# Nanobody mutations against the U-box domain of Arabidopsis protein 46

The target is the U-box domain of putative U-box domain-containing protein 46 from Arabidopsis thaliana: EVPKEFICTLSNTIMIEPVIIASGQTYEKRYITEWLKHERTCPKTKQVLSHRLWIPNHLISDLITQWCLVNKYD

The starting nanobody, numbered sequentially along the chain like the target: QVQLQESGGGLVQAGGSLRLSCAASGRTDGLEAMGWFRQAPGTEREFVAAIKVSRLTTYYADSVKGRFTISIDKAKNTVYLQMNSLKPEDTAVYYCAALLVQSGGRLRRYWGQGTQVTVSS

This is the structural model for those sequences.
């Protein structure tokens, strides 16, 4: 089973480029960047964000890579 | 699709070294990671080492840490496994694996044919 932490709640798919936004939540980059073009809120928490910047979540990215190499995933 | 070709296996004395290579060819767009697994007779295939292409982050099974080193030549889509201080328990068929992003955003793992490594005592 794919850990829930590896699934983007916007796309419902495993993340390829996980990024952290101002709320501390992690999303798939292409989906959250599209969301932030039109919204100033975190999709999950509904918190109004102090900024629209994001940073890569390298820890989650590395964990996803390791999980996908080791586990059967279709 | 993608094809993985291993080389470098063989017979070596305990304490010795071998270097495995695996070249990825064909449809390599979306290559995320490459790595190595191994399987001894009567056991399940187990993880050995992997490297993430984008950041060159390396991962190792505890049983090989400090003895094996994974590296990649990104221009050639070729991964290497330097195996030092080899032990008889390292004897196995070593399989190259690659993780690719397919169209539609799904990750898929591909396997090579395997190369035999035999470590004699």
């Amino acid at each position: 089973e794919v850990p829930k932490e590896f699934i983007c709640t916007l796309s419902n798919t495993i993340m390829i480029e996980p990024v952290i936004i101002a709320s501390g939540q992690t999303y798939e980059k292409r989906y959250i960047t599209e969301w932030l073009k039109h919204e100033r809120t975190c999709p999950k928490t509904k918190q109004v964000l102090s900024h629209r910047l994001w940073i890569p979540n390298h820890l989650i990215s590395d964990l996803i890579t390791q999980w996908c190499l080791v586990n059967k995933y279709d | 699709q993608v094809q993985l070709q291993e080389s470098g296996g063989g017979l070596v004395q305990a304490g010795g070294s071998l270097r495995l290579s695996c070249a990825a060819s064909g449809r390599t767009d979306g290559l995320e990671a490459m790595g190595w697994f191994r399987q001894a007779p009567g056991t399940e295939r187990e993880f050995v080492a992997a490297i993430k292409v984008s950041r060159l982050t390396t991962y190792y099974a505890d049983s090989v840490k400090g003895r094996f080193t994974i590296s990649i030549d990104k221009a050639k889509n070729t991964v290497y496994l330097q195996m030092n201080s080899l032990k008889p328990e390292d004897t196995a068929v070593y399989y190259c694996a690659a993780l690719l992003v397919q169209s539609g955003g799904r990750l898929r793992r591909y396997w090579g044919q395997g190369t035999q490594v035999t470590v004699s005592s």

All structures here are predicted, and every statement about binding rests on scores computed from their interfaces, not on measurement.

Trial 1. A33→I/Y59→R/R109→F is predicted to bind far more weakly than the starting nanobody, the initial reference. In that reference, A33 in CDR1 lies against target L69, and Y59 in CDR2 hydrogen-bonds to target D62 and rests on D62 and Q66. R109 in CDR3 touches target L69 and hydrogen-bonds to the backbone of L69 and V70. The variant has no reliable pose, and the loss cannot be assigned to any one mutation.

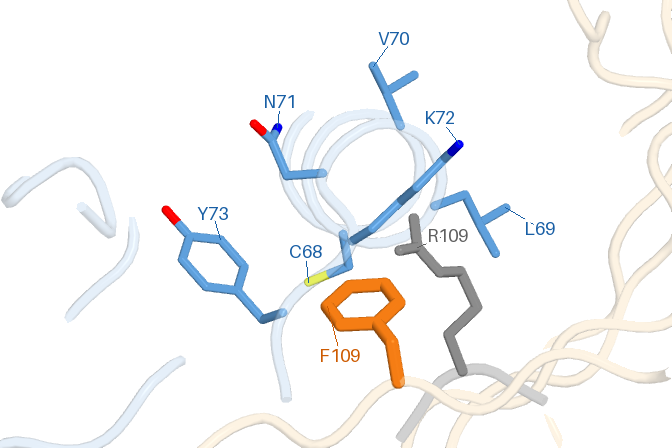
R109→F near target L69, V70 and K72, with the old side chain gray, the new one orange and target residues blue. In every panel, a dashed line is a polar contact in that particular model; the discussion ignores those that don't recur across predictions.

Trial 2. S103→E leaves the score essentially unchanged, and the reference stays. Neither serine nor glutamate at this CDR3 position keeps a steady contact with the target, so the added charge appears to have no partner.

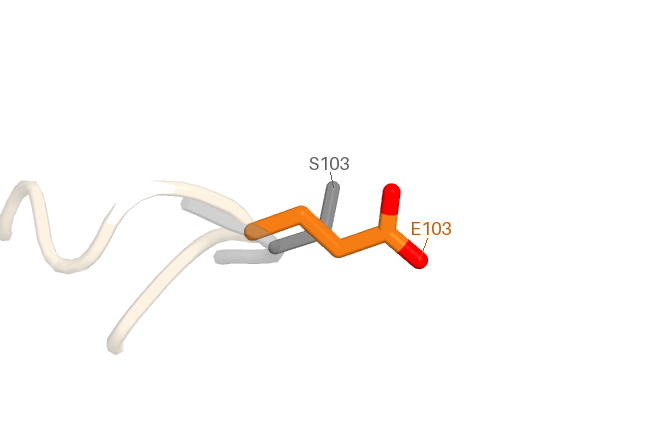
S103→E, with no target residue close enough to be drawn.

Trial 3. E32→D/T57→L/Y59→V is inferior by the score and is dropped. E32 in CDR1 only grazes target I16, and T57 in CDR2 only grazes target D62. Of the three, Y59 has the most contact to lose, since valine has neither its reach nor a hydroxyl for D62. The variant's placement is too uncertain to confirm that explanation.

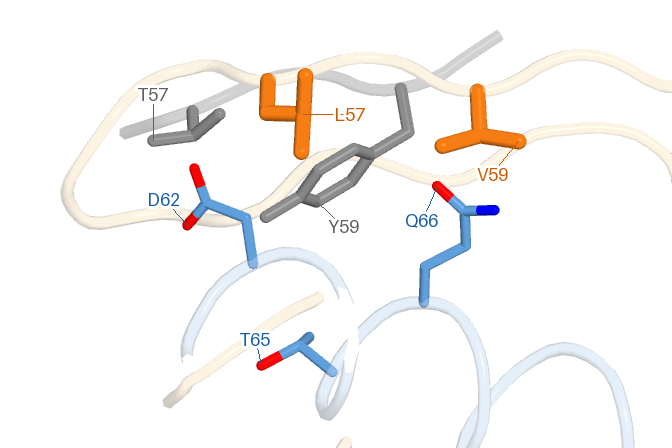
Y59→V and T57→L near target D62, T65 and Q66.

Trial 4. With R55→L/T57→N/G105→M, predicted binding is weaker than the reference's. R55 in CDR2 forms a salt bridge with target D62 and both packs against and hydrogen-bonds to target H58. Leucine can make neither polar interaction, which may matter more than the changes at T57 and CDR3 residue G105, both at the fringe of the interface. No dependable pose emerges to show what the new residues do.

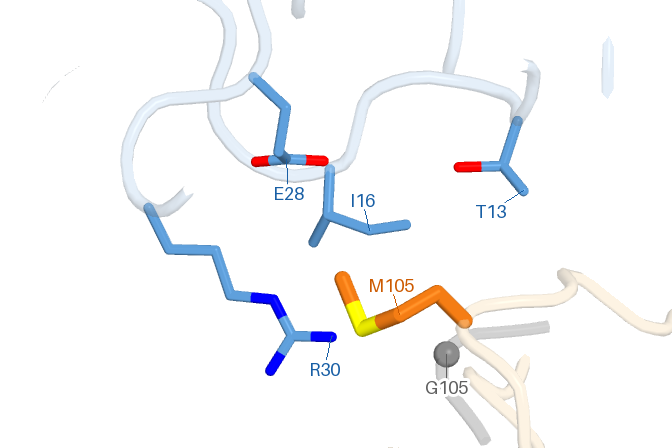
G105→M near target I16, E28 and R30.

Trial 5. The CDR3 mutations L99→I/L107→I/R109→Y make the design far inferior by the score. In the reference, L99 covers target T65, C68 and L69, while L107 sits against target I16 and C68. Isoleucine is similarly hydrophobic but branches closer to the backbone, so it may fit these sites poorly. R109 is replaced at the same time, however, and the model cannot place the variant with confidence.

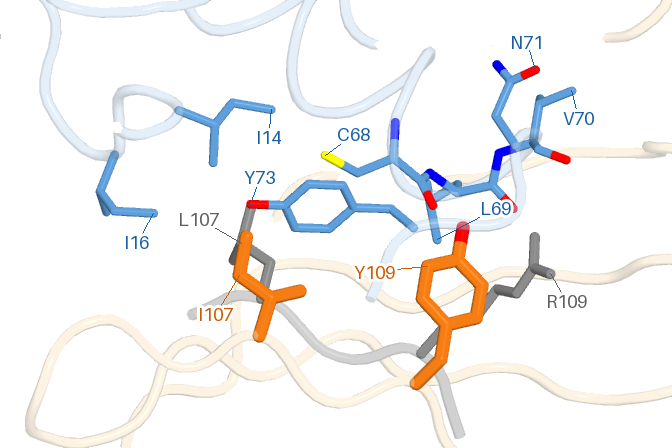
L107→I and R109→Y, laid onto the reference pose, near target I16, C68, L69 and V70.

Trial 6. Y59→R/L99→S/R109→K is also expected to bind far more weakly. It removes the aromatic ring beside target D62 and Q66, puts a small polar residue against the hydrophobic C68 and L69, and replaces the arginine that bonds to the target backbone. Any of these could be costly, and the predicted complex is too uncertain to separate them.

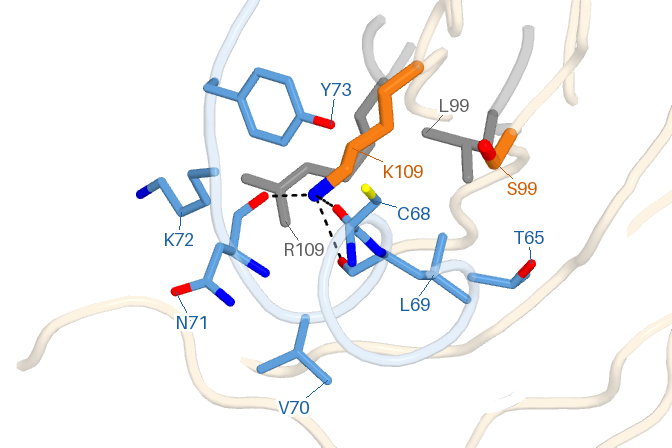
R109→K and L99→S near target T65, C68, L69 and V70.

Trial 7. Y59→E scores about level with the reference and is not adopted. Glutamate still touches target Q66 but gives up the hydrogen bond and packing with D62. Meanwhile, nanobody K52 in CDR2 gains a salt bridge with D62, and framework F47 gains contact with Q66. These gains may offset the loss. Tyrosine is evidently not indispensable here, so its removal alone is an incomplete explanation for trials 1, 3 and 6.

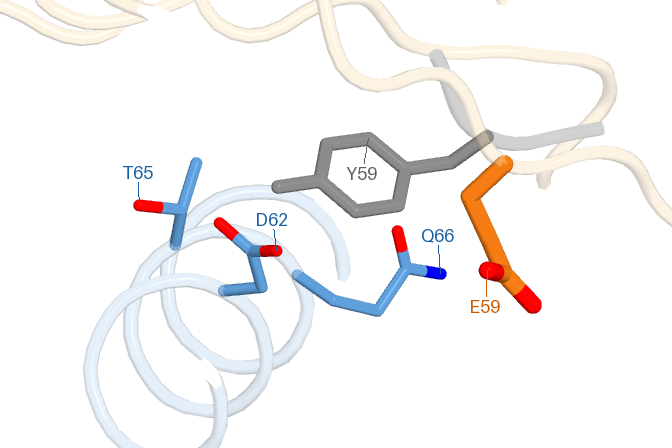
Y59→E near target D62, T65 and Q66.

Trial 8. For R55→S/V101→I/R109→K, the prediction is weaker binding, and the reference stands. Serine is probably too short to reproduce R55's contacts with target H58 and D62. Isoleucine adds bulk where CDR3 residue V101 meets target I16, and lysine offers fewer hydrogen-bond donors than R109. Without a trustworthy pose, these remain possible causes only.

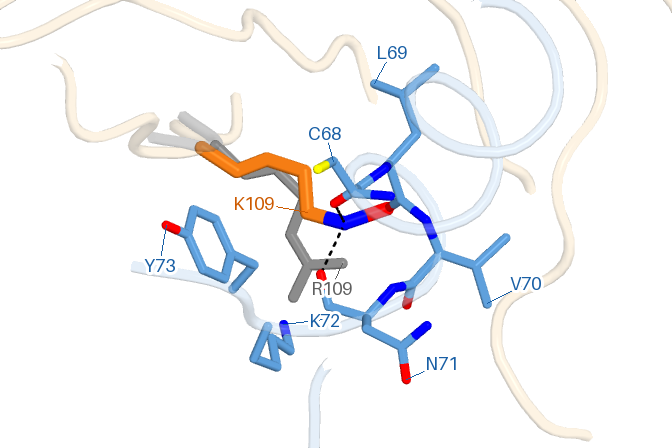
R109→K near target L69, V70 and K72.

Trial 9. R109→F alone is far superior by the score and becomes the reference. Arginine's hydrogen bonds to the backbone of target L69 and V70 disappear. Phenylalanine keeps contact with L69, extends over the target loop residues K72, Y73 and D74, and hydrogen-bonds to D74 through the backbone.

The nanobody framework engages too: F37 trades target L69 and V70 for K72, R45 gains a backbone hydrogen bond with K72, and F47 picks up L69. Nanobody L99 loses target C68. An uncharged ring probably suits the nonpolar surfaces of L69, Y73 and the K72 side chain better than arginine, whose charge may be unwelcome near that lysine. The loss in trial 1 therefore points to A33→I, Y59→R or their combination with this mutation.

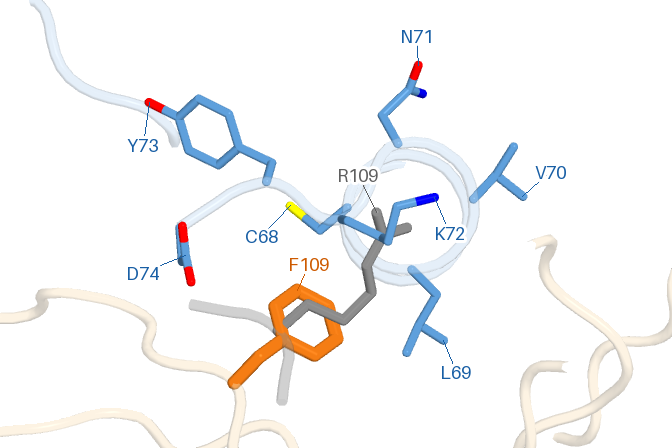
R109→F near target L69, K72, Y73 and D74.

Trial 10. E32→Y/S103→E/G105→E is predicted to bind more tightly, and all three mutations join R109→F in the reference. E32 had little contact with target T65, whereas Y32 packs against I16 and T65 and hydrogen-bonds to T65, using both its ring and its hydroxyl. Where G105 only skimmed target I16, E105 lies against R30 and Y31, forming a salt bridge with the first and a hydrogen bond with the second. E103 merely brushes target R30.

Elsewhere, nanobody F37 regains target L69, while a few contacts go, including K52's bond to the backbone of target S61. Y32 and E105 are both plausible contributors, but neither is tested alone.

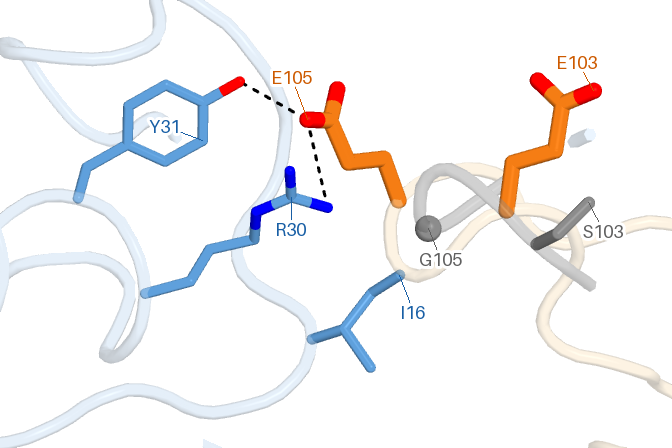
G105→E and S103→E near target I16, R30 and Y31.

Trial 11. R55→Y/R106→H/F109→A falls far below the new reference by the score. Alanine removes the ring spanning target L69, K72, Y73 and D74, a likely cause given trial 9. The variant also replaces R55, which bonds to target H58, and CDR3 residue R106, which hardly reaches target I16. Its pose is unreliable, and each mutation's share is unknown.

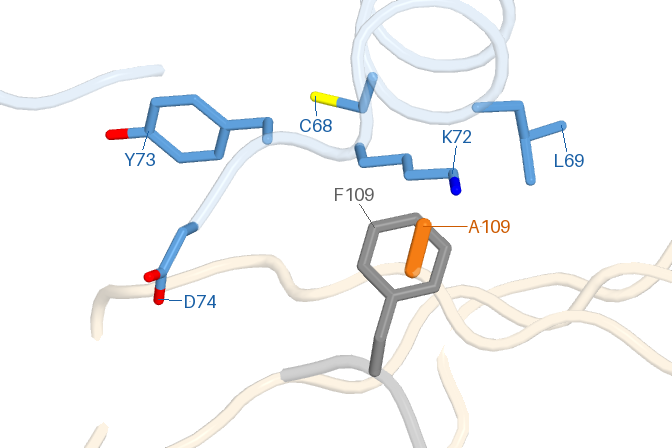
F109→A near target L69, K72, Y73 and D74.

Trial 12. T57→K makes no appreciable difference to predicted binding and is not kept. Lysine packs against target D62, which threonine only grazed, but forms no salt bridge. Instead, nanobody R55 gains one with D62 and loses its hydrogen bond to target H58, while E105 loses its packing against target Y31. The contacts seem to be redistributed without net benefit.

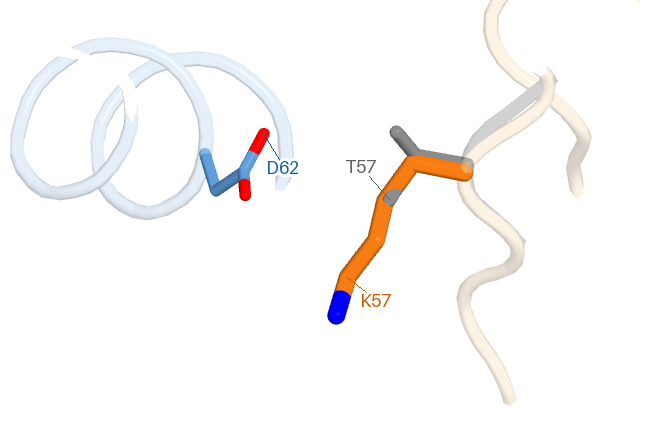
T57→K beside target D62.

Trial 13. Y32→Q/Y59→H/L99→F is predicted to bind much more weakly than the reference. Glutamine removes the ring against target I16 and T65. Histidine shortens a residue that now spans target D62, T65, Q66 and L69. L99 has only marginal contact with target L69 in this reference, but a phenylalanine there could crowd its neighbors. No convincing pose is available to distinguish these effects.

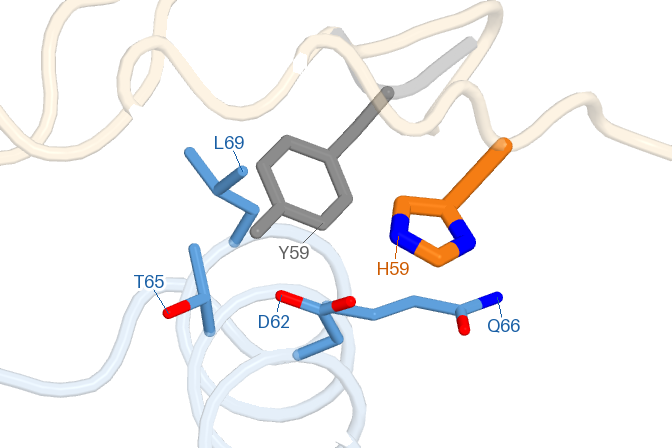
Y59→H near target D62, T65, Q66 and L69.

Trial 14. F109→Y is inferior by the score, so phenylalanine stays. Tyrosine still lies against target K72, Y73 and D74 and adds a hydrogen bond to the backbone of C68, but loses the L69 packing and the backbone bond with D74. Nanobody Y32 also loses its packing against target T65, and framework W111 loses target K72. Accommodating the hydroxyl may shift the ring and its neighbors, costing more than the new bond returns.

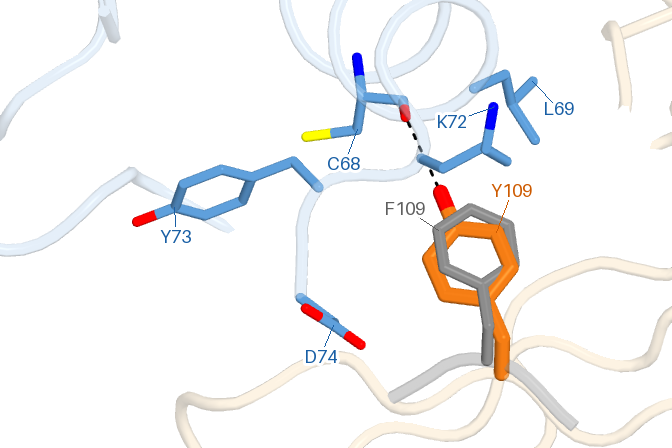
F109→Y near target C68, L69, K72, Y73 and D74.

Trial 15. T57→V/G104→S/E105→G is roughly equal to the reference by the score and does not replace it. V57, like threonine, scarcely reaches target D62. Glycine at 105 gives up the salt bridge with target R30 and the hydrogen bond to Y31, while S104 in CDR3 gains a backbone hydrogen bond with R30. Nanobody R55 again trades its bond to target H58 for a salt bridge with D62. Either these gains compensate or E105 contributes less than its contacts suggest, which would favor Y32 as the source of the improvement in trial 10.

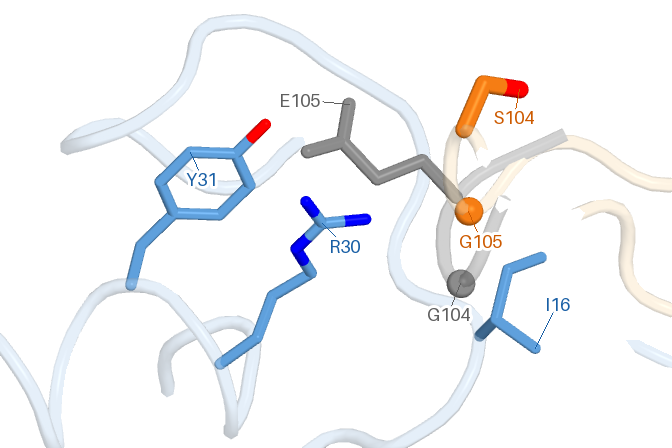
E105→G and G104→S near target I16, R30 and Y31.

Trial 16. With A50→F, the nanobody is expected to bind far more weakly, and the reference is retained. Both residues at this CDR2 position touch target L69, so the larger ring gains no new partner. Framework F37 loses L69, and E105 loses its packing and hydrogen bond with target Y31. The likely problem is crowding around L69, where alanine leaves room for the surrounding aromatic residues.

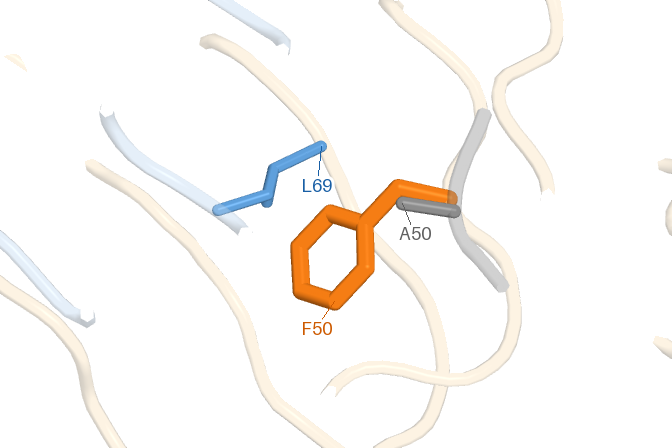
A50→F beside target L69.

Trial 17. T57→P/V101→L/G104→D proves inferior by the score and is set aside. P57 remains at the margin of target D62, and L101 contacts target I16 as valine did. D104 finds no steady partner, although glycine lay close to target I16 and R30. The losses occur elsewhere: nanobody Y32's packing on target T65, K52's salt bridge with D62 and L107's contact with C68. Altered loop shapes could account for this, but the local contacts do not identify a cause.

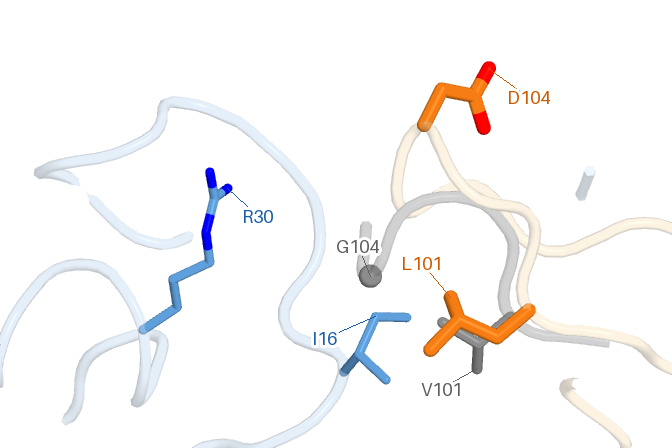
V101→L and G104→D near target I16 and R30.

The best design overall is the reference from trial 10, carrying E32→Y/S103→E/G105→E/R109→F. It has a confidently modelled interface and is predicted to bind far more tightly than the starting nanobody.

Its sequence is: QVQLQESGGGLVQAGGSLRLSCAASGRTDGLYAMGWFRQAPGTEREFVAAIKVSRLTTYYADSVKGRFTISIDKAKNTVYLQMNSLKPEDTAVYYCAALLVQEGERLRFYWGQGTQVTVSS

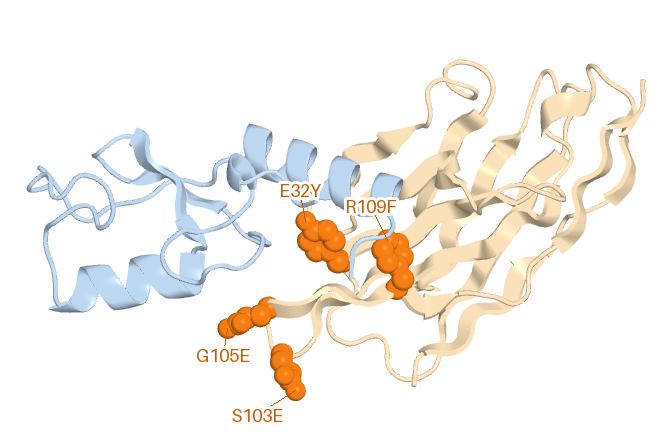
The whole final complex, with the target pale blue, the nanobody pale orange and the side chains that differ from the start as orange spheres.

The predictions favor a binder that covers the target's helical face from H58 to V70 and continues onto the K72–D74 loop. The clearest preference is for phenylalanine at nanobody position 109, against target L69, K72, Y73 and D74, where it outperforms both arginine and tyrosine. Framework F37 and F47 and a small A50 complete the packing around L69, while R45 and W111 meet K72.

Target I16 takes hydrophobic contacts from nanobody V101, L107 and Y32, whose hydroxyl also bonds to target T65. The polar patch of target H58, S61 and D62 is served by long, basic K52 and R55, with Y59 alongside. R55 is only ever replaced in combination, so its importance is inferred. Positions 57 and 103 tolerate some change, glutamate can stand in for Y59 in the starting design, and E105's pairing with target R30 and Y31 appears replaceable.

The predictions argue against a bulky ring at position 50, an added hydroxyl at 109, and accepting a new hydrogen bond at the expense of packing around target L69.